A minibinder against a Fido domain protein

The target is a Fido domain-containing protein from Lactiplantibacillus fabifermentans. The binding site is mostly helical, with a nonpolar stretch bordered by charged side chains and loops.

Target sequence: MTVYLDAVQLQAMNKQLLAGTGERSFVRNSAGLDSIENLPKQRFFGTEAYPSLPAKLGITYIKLINLHCFEDANKRTAALALAMLADLNGWVLTYSNEELADLTIKVAALNDAQLDYDALYLAIENHLQPR

Starting binder, 69 residues: MDEIEEEIRRYRSKFAGYRLSRAELESLLGDAAEDMSPEELERYRELFSERLVDFFVAFRERFGSGKRD

Here is the predicted structure of the unmutated complex.
């Protein structure tokens, strides 16, 4: 059974990343955050839009980077969510922290037309190992 | 030594041995926590506590002191 992140968990991740930094955790776009919660579950005519775990991980990660639902730490929240969601589904994300930070910055620099979603899902798949 | 390196050093000192509280851990785990043994909860506590500190360091070096994502 696939485990998903809800908006409360995503907010908790943002809060913990900002703890001790002096910056506040604040949701700028709660509707966007609710949308991200539901996106990996989306179906069209009974068919899952994101049928694989790497696709579910990837779309959550991409939209956390790009929708800017939080006042601060959107990229960090997306990276943490990617790693934690993998962990909760029984997988270890094998990127080093530096590799994941670099990937996150690269994804953030691309608009939707430039981002190859399938290539990103494949990259994530190649960096997952069973726990 | 630059401002970023000094900030990272202070952060690591402040959060040496940092551990999530039970309430913080449960908020991160959501409903999944309800089905976890005490041993599983402790493994996630250690894992997530370490990830939070490591992510601060890795991303701080990339973003610089004045700007956020």
């Amino acid at each position: 059974m696939t485990v998903y992140l809800d908006a409360v968990q995503l907010q908790a991740m943002n809060k913990q990343l900002l703890a001790g930094t002096g910056e506040r955790s604040f949701v700028r776009n709660s509707a966007g955050l609710d949308s991200i919660e539901n996106l990996p579950k989306q179906r069209f005519f009974g068919t899952e839009a994101y049928p694989s775990l790497p696709a579910k991980l990837g779309i959550t990660y991409i939209k956390l980077i790009n929708l800017h639902c939080f006042e601060d730490a959107n990229k960090r929240t997306a990276a943490l969510a990617l790693a934690m969601l993998a962990d909760l589904n029984g997988w270890v994300l094998t990127y080093s922290n530096e590799e994941l930070a670099d990937l996150t910055i690269k994804v953030a620099a691309l608009n939707d037309a430039q981002l190859d979603y399938d290539a990103l899902y494949l990259a994530i798949e190649n960096h997952l190992q069973p726990r | 030594m630059d401002e970023i390196e000094e900030e990272i050093r202070r952060y690591r000192s402040k959060f040496a041995g940092y551990r999530l509280s039970r309430a913080e851990l449960e908020s991160l785990l959501g409903d999944a926590a309800e089905d976890m043994s005490p041993e599983e909860l402790e493994r996630y506590r250690e894992l997530f506590s370490e990830r939070l500190v490591d992510f601060f360091v890795a991303f701080r070096e990339r973003f610089g002191s004045g700007k956020r994502d």

All structures and binding effects here come from computation rather than measurement. Mutations are always in the binder, and each variant is built on and compared with the incumbent, the best design so far.

What does p.Leu47Lys do? Predicted affinity is higher, and the variant becomes the incumbent. In the binder's fourth helix, Leu47 only rests against target Asp87, whereas lysine forms a salt bridge with it. Giving that exposed carboxylate a positive partner probably explains the gain.

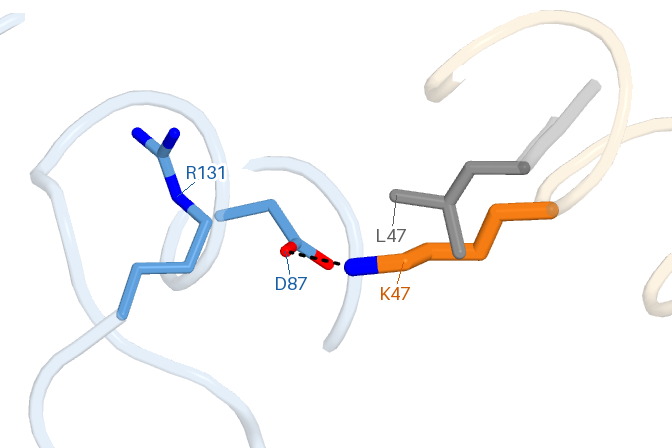
Close-up of p.Leu47Lys with target Asp87 and Arg131, showing the old side chain in gray, the new one in orange and target residues in blue. The close-ups each come from a single predicted structure, whose polar contacts are dashed; the text goes by what most predictions agree on, which may be fewer bonds.

How does p.Phe55His fare? It is strongly disfavored by the calculation. Phe55, also in the fourth helix, lies against target Leu17, Ala79, Leu80, Asn97 and Leu100. Histidine keeps only Ala79 and Leu80, the binder shifts, and its Asp54 loses a hydrogen bond to target Asn97. A polar ring seems poorly suited to this largely nonpolar patch.

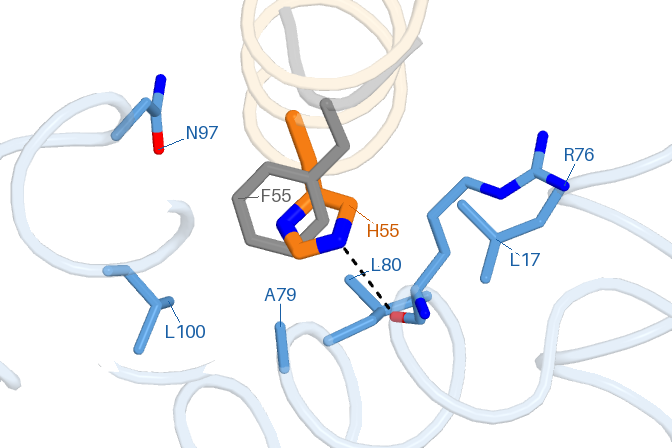
Close-up of p.Phe55His with target Leu17, Ala79, Leu80, Asn97 and Leu100.

What follows from p.Arg62Trp? Predicted affinity is lower. Late in the fourth helix, Arg62 reaches across target Glu98, Ala101 and Ile105 and forms a salt bridge with Asp102. Tryptophan retains only Ile105. This acidic surface appears to prefer a long, flexible cation to a rigid, neutral ring.

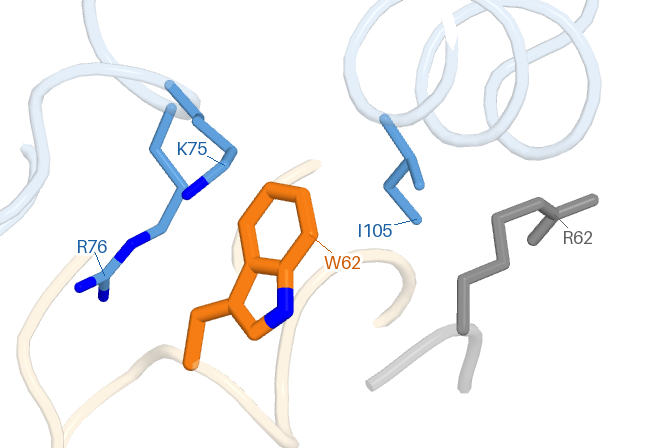
Close-up of p.Arg62Trp with target Lys75, Arg76 and Ile105, the old binder overlaid on the new pose.

What is the effect of p.Leu20Ser + p.Glu24Ala + p.Phe59Ile? The calculation strongly disfavors it and finds no reliable binding arrangement. In the incumbent, loop residue Leu20 and second-helix Glu24 both touch target Gln16, while Phe59 sits among target Lys75, Arg76, Ala79, Ala101 and Thr104. All three replacements are smaller, so lost packing is plausible, but their shares cannot be separated.

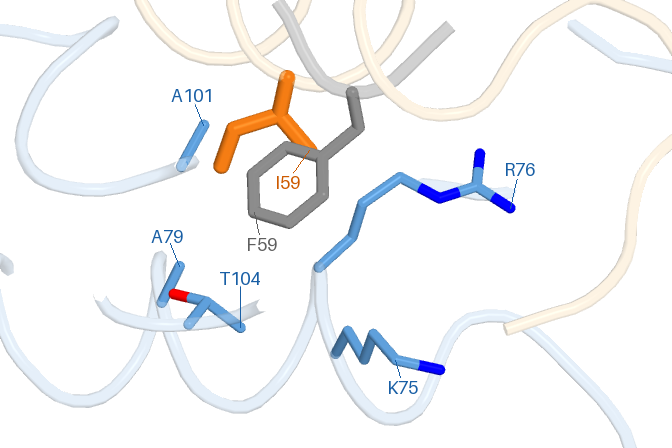
Close-up of p.Phe59Ile with target Lys75, Arg76, Ala79, Ala101 and Thr104.

How does p.Asp54Tyr compare? Predicted affinity is much lower. Asp54, in the fourth helix, hydrogen-bonds to target Asn97; tyrosine lies against Asn97 and Glu98 without that bond. Binder Arg51 picks up a bond to Asn97 but leaves target Leu80, and binder Phe55 loses Asn97. The bulky ring may unsettle its neighbors' packing.

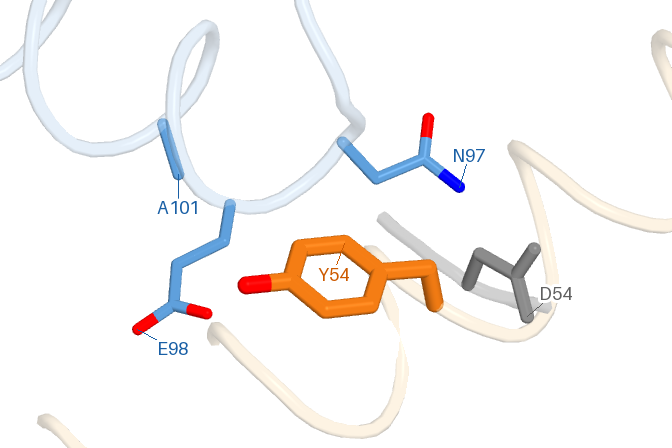
Close-up of p.Asp54Tyr with target Asn97, Glu98 and Ala101.

What happens with p.Leu28Asp + p.Arg43Asp + p.Lys47Val? Predicted affinity falls far below the incumbent's, and the complex cannot be modelled with confidence. Leu28, in the second helix, normally nestles against target Ala12, Met13, Gln16 and Met84, an unpromising place for a charge. Valine cannot keep the Lys47 salt bridge to target Asp87, and position 43, previously without a stable contact, turns acidic near that same aspartate. Any of these could contribute.

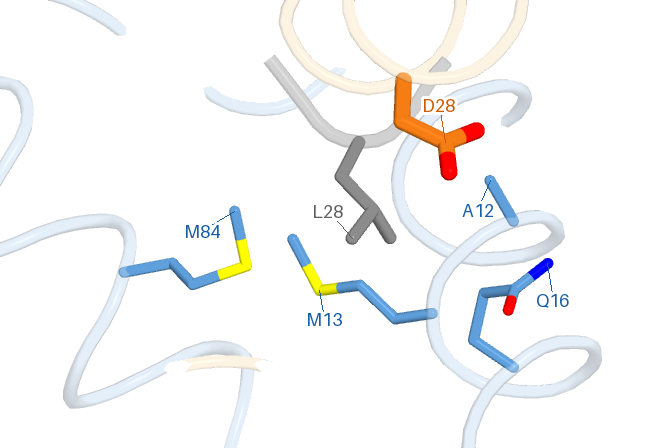
Close-up of p.Leu28Asp with target Ala12, Met13, Gln16 and Met84, overlaid on the earlier design's pose.

What about p.Glu24His + p.Arg62Tyr + p.Asp69Tyr? This variant is heavily disfavored by the calculation. His24 adds a hydrogen bond to target Gln16, and Tyr62 preserves the arginine's packing but not its salt bridge to target Asp102. At the binder's tail, Asp69 pairs with target Arg76 and bonds to the backbone of Ala73 and Asn74, whereas tyrosine only grazes Lys75 and Arg76. The lost polar links probably outweigh the new one.

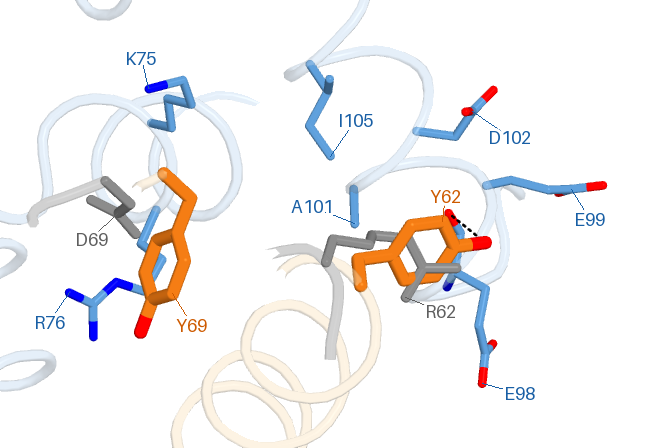
Close-up of p.Asp69Tyr and p.Arg62Tyr with target Lys75, Arg76, Glu98, Ala101, Asp102 and Ile105.

Where does p.Phe15Tyr + p.Ser27Trp + p.Tyr44Trp stand? Its predicted affinity is lower. Tyr15, in the first helix, adds hydrogen bonds to the backbone of target Gln16 and Gly20, while position 27 stays peripheral. Trp44 gives up a bond to the backbone of target Asp87 and spreads onto Met84 and Leu88, as binder Leu28 loses Met84. Crowding is possible, but the contacts do not clearly explain the decline.

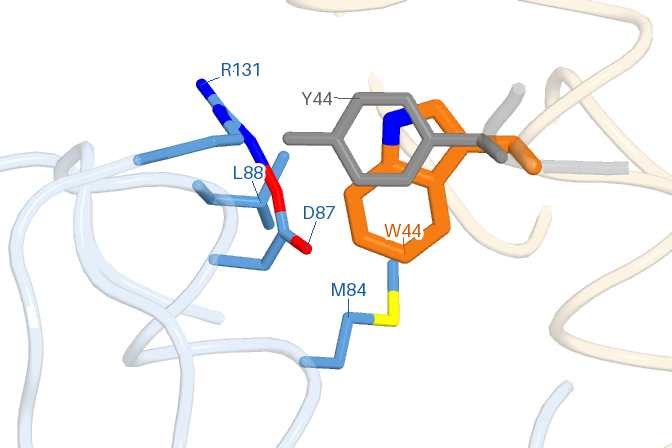
Close-up of p.Tyr44Trp with target Met84, Asp87, Leu88 and Arg131.

What does p.Met36Leu bring? Predicted affinity is essentially unchanged, and the incumbent stays. Met36 lies in a loop and merely brushes target Leu88; leucine makes no lasting contact. There is probably little here to lose.

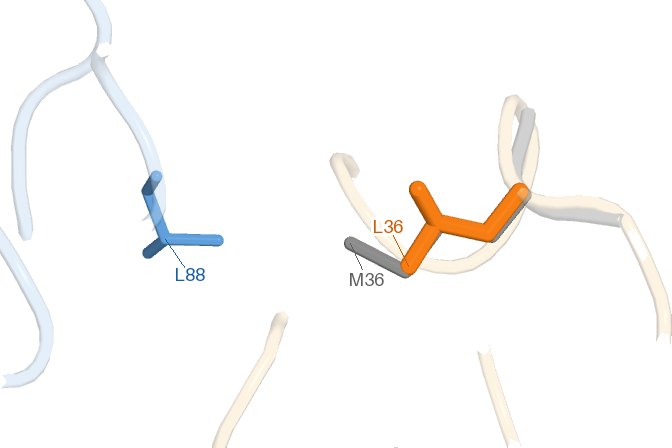
Close-up of p.Met36Leu with target Leu88.

How does the calculation treat p.Leu29Arg + p.Phe59Tyr + p.Phe63Tyr? It strongly disfavors the variant, leaving its placement on the target uncertain. Leu29 bonds to target Gln9 through its backbone, so the role of its side chain is unclear. Phe59 fits between the target helices carrying Ala79 and Ala101, and Phe63 covers target Lys75 and Ile105. Added hydroxyls might be hard to bury there, though no mutation is isolated.

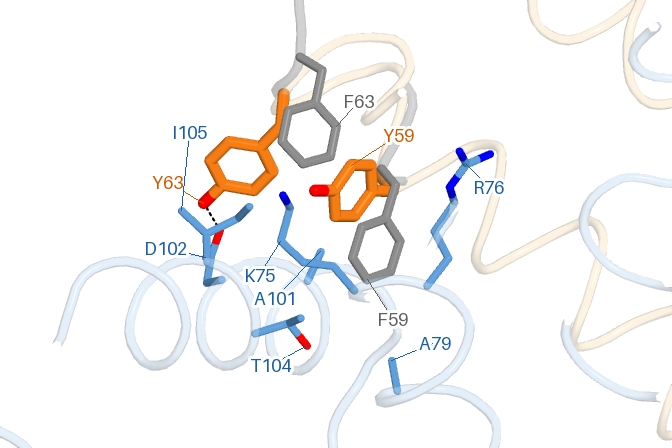
Close-up of p.Phe59Tyr and p.Phe63Tyr with target Lys75, Arg76, Ala79, Ala101, Thr104 and Ile105.

What comes of p.Phe15Tyr + p.Leu29Asp + p.Phe55Trp? Predicted affinity is far lower, with no dependable model of the complex. Tyr15, beside target Gly20, allowed a defined complex earlier, so suspicion falls more on the other two. Aspartate puts a charge in the second helix near target Gln9, and tryptophan may be too large for the space Phe55 fills by target Ala79 and Leu80.

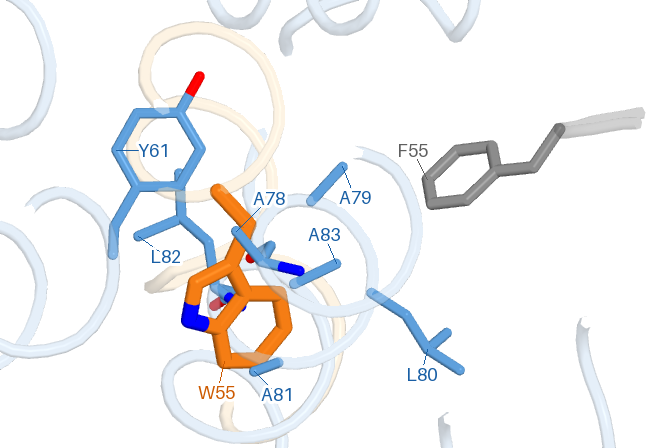
Close-up of p.Phe55Trp with target Ala79, Leu80 and Ala83, overlaid on the earlier design's pose.

How does p.Leu20Ile + p.Phe48Ser + p.Arg51Lys turn out? It is sharply disfavored by the calculation, which settles on no trustworthy pose. In the incumbent, Leu20 touches target Gln16, Phe48 covers target Met84, and Arg51 lies along target Leu80 and Ala83 while pairing with Asp87. Trading a nonpolar ring for serine is the most drastic change and a plausible cause, though the other two may matter.

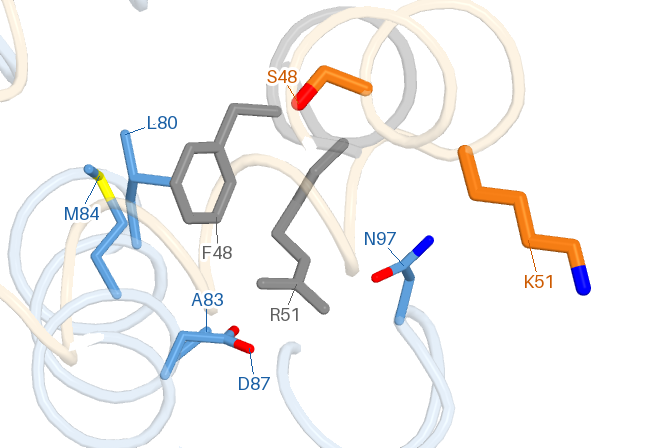
Close-up of p.Arg51Lys and p.Phe48Ser with target Leu80, Ala83, Met84 and Asp87, overlaid on the earlier design's pose.

What is the result of p.Leu20Asn + p.Gly30Phe + p.Phe55Leu? Predicted affinity drops steeply, and no binding mode emerges clearly. Asparagine replaces a nonpolar contact with target Gln16, phenylalanine could strain a loop whose glycine just skims target Gln9, and leucine offers less surface to the patch around target Leu80. The loss cannot be assigned to any one of them.

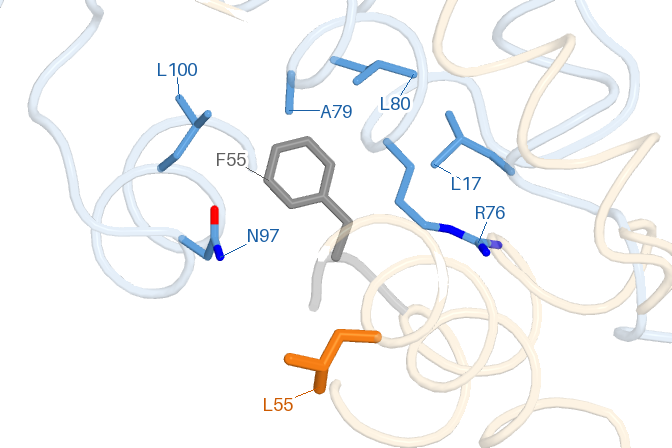
Close-up of p.Phe55Leu with target Leu17, Ala79, Leu80 and Leu100, overlaid on the earlier design's pose.

What happens with p.Phe15Met + p.Arg43Tyr + p.Arg51Met? The calculation favors it, and all three mutations pass into the new incumbent. Met15 keeps the contact with target Gly20. Tyr43, unlike the arginine before it, engages the target, hydrogen-bonding to Asp87 and lying against Arg131. Met51 loses the salt bridge to Asp87 but still covers target Leu80 and Ala83. A likely reading is that Tyr43 and Lys47 satisfy the aspartate while methionine suits the nonpolar surface, though the credit belongs to the set.

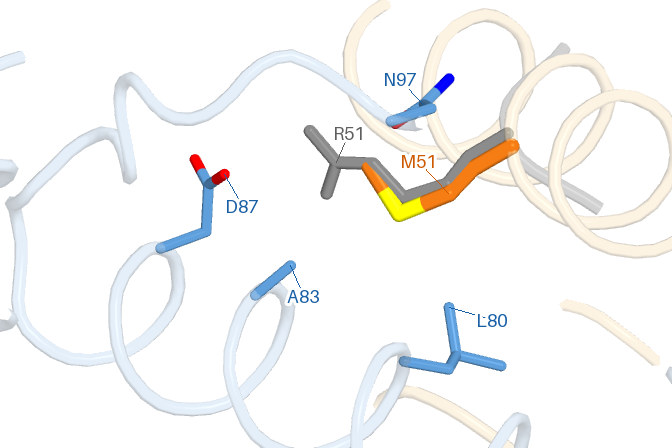
Close-up of p.Arg51Met with target Leu80, Ala83, Asp87 and Asn97.

How does p.Lys14Arg + p.Tyr44Phe + p.Leu52Ile fare? Predicted affinity is higher, making this the incumbent. Arg14 retains the lysine's hydrogen bond to the backbone of target Gly20. Phe44 gives up hydrogen bonds to target Asp87 and Arg131 but packs against both and against Leu88. Ile52 adds target Leu80 to its contacts with Gln16 and Leu17, and binder Phe48 now reaches target Leu80 and Ala83. Closer nonpolar packing may explain the joint gain.

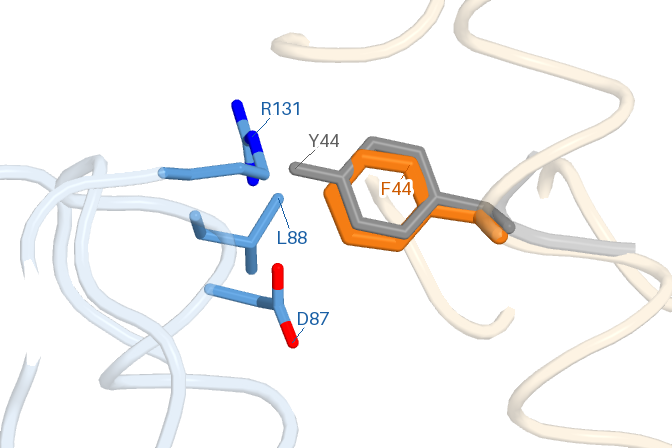
Close-up of p.Tyr44Phe with target Asp87, Leu88 and Arg131.

What does p.Phe48Leu + p.Phe55Leu + p.Arg68Lys do? The calculation rates it about level with the incumbent, which stays. Of four target neighbors, Leu48 keeps only Met84. Leu55 loses target Leu17 and Leu100, and in the tail Lys68 touches target Asp72 without the arginine's salt bridges to Glu23 and Asp72. These losses do not explain so even an outcome. Leucine is evidently tolerated at 55 in this setting, so the earlier result with it may reflect the accompanying mutations or the different background.

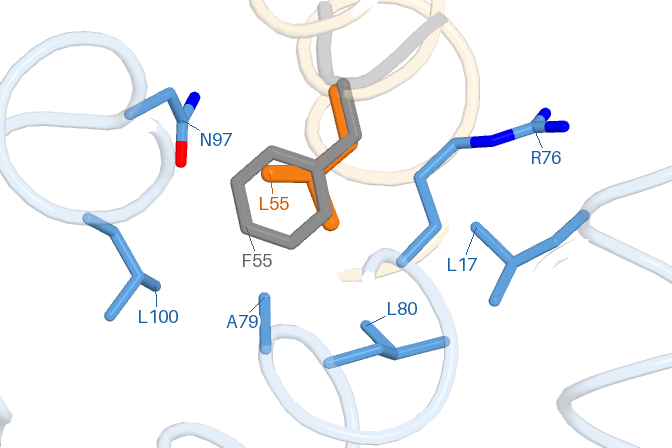
Close-up of p.Phe55Leu with target Leu17, Arg76, Ala79, Leu80, Asn97 and Leu100.

The best design overall carries p.Lys14Arg + p.Phe15Met + p.Arg43Tyr + p.Tyr44Phe + p.Leu47Lys + p.Arg51Met + p.Leu52Ile. Its predicted affinity is far higher than that of the start, and its interface is confidently modelled.

Final sequence: MDEIEEEIRRYRSRMAGYRLSRAELESLLGDAAEDMSPEELEYFREKFSEMIVDFFVAFRERFGSGKRD

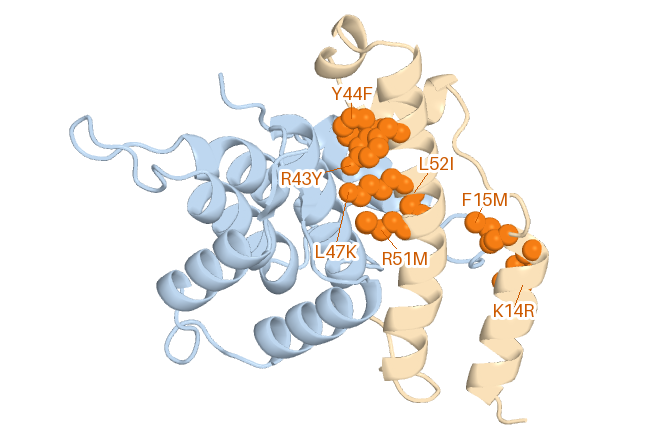
The whole final complex, with the target in pale blue, the binder in pale orange and side chains that differ from the start as orange spheres.

The predictions favor a binder that lays a nonpolar helical face across target Leu17, Ala79, Leu80, Ala83, Met84 and Leu100. Binder Phe48, Met51, Ile52 and Phe55 supply it, extended by Leu28, Phe44, Phe59 and Phe63. Leucine can serve at 48 and 55 together with Lys68, so nonpolar character seems to matter more there than a ring.

Around that face, the calculation favors matched polar partners: binder Lys47 and Tyr43 for target Asp87, Asp54 for target Asn97, Arg62 for target Asp102, and Asp69 for target Arg76 and the adjoining backbone. The clearest things to avoid are histidine at 55, tyrosine at 54 and tryptophan at 62, each disfavored alone. Acids at 28 or 29, serine at 48, tyrosine at 69 and replacements of Leu20 or Phe59 also warrant caution, although they are disfavored only as parts of combinations.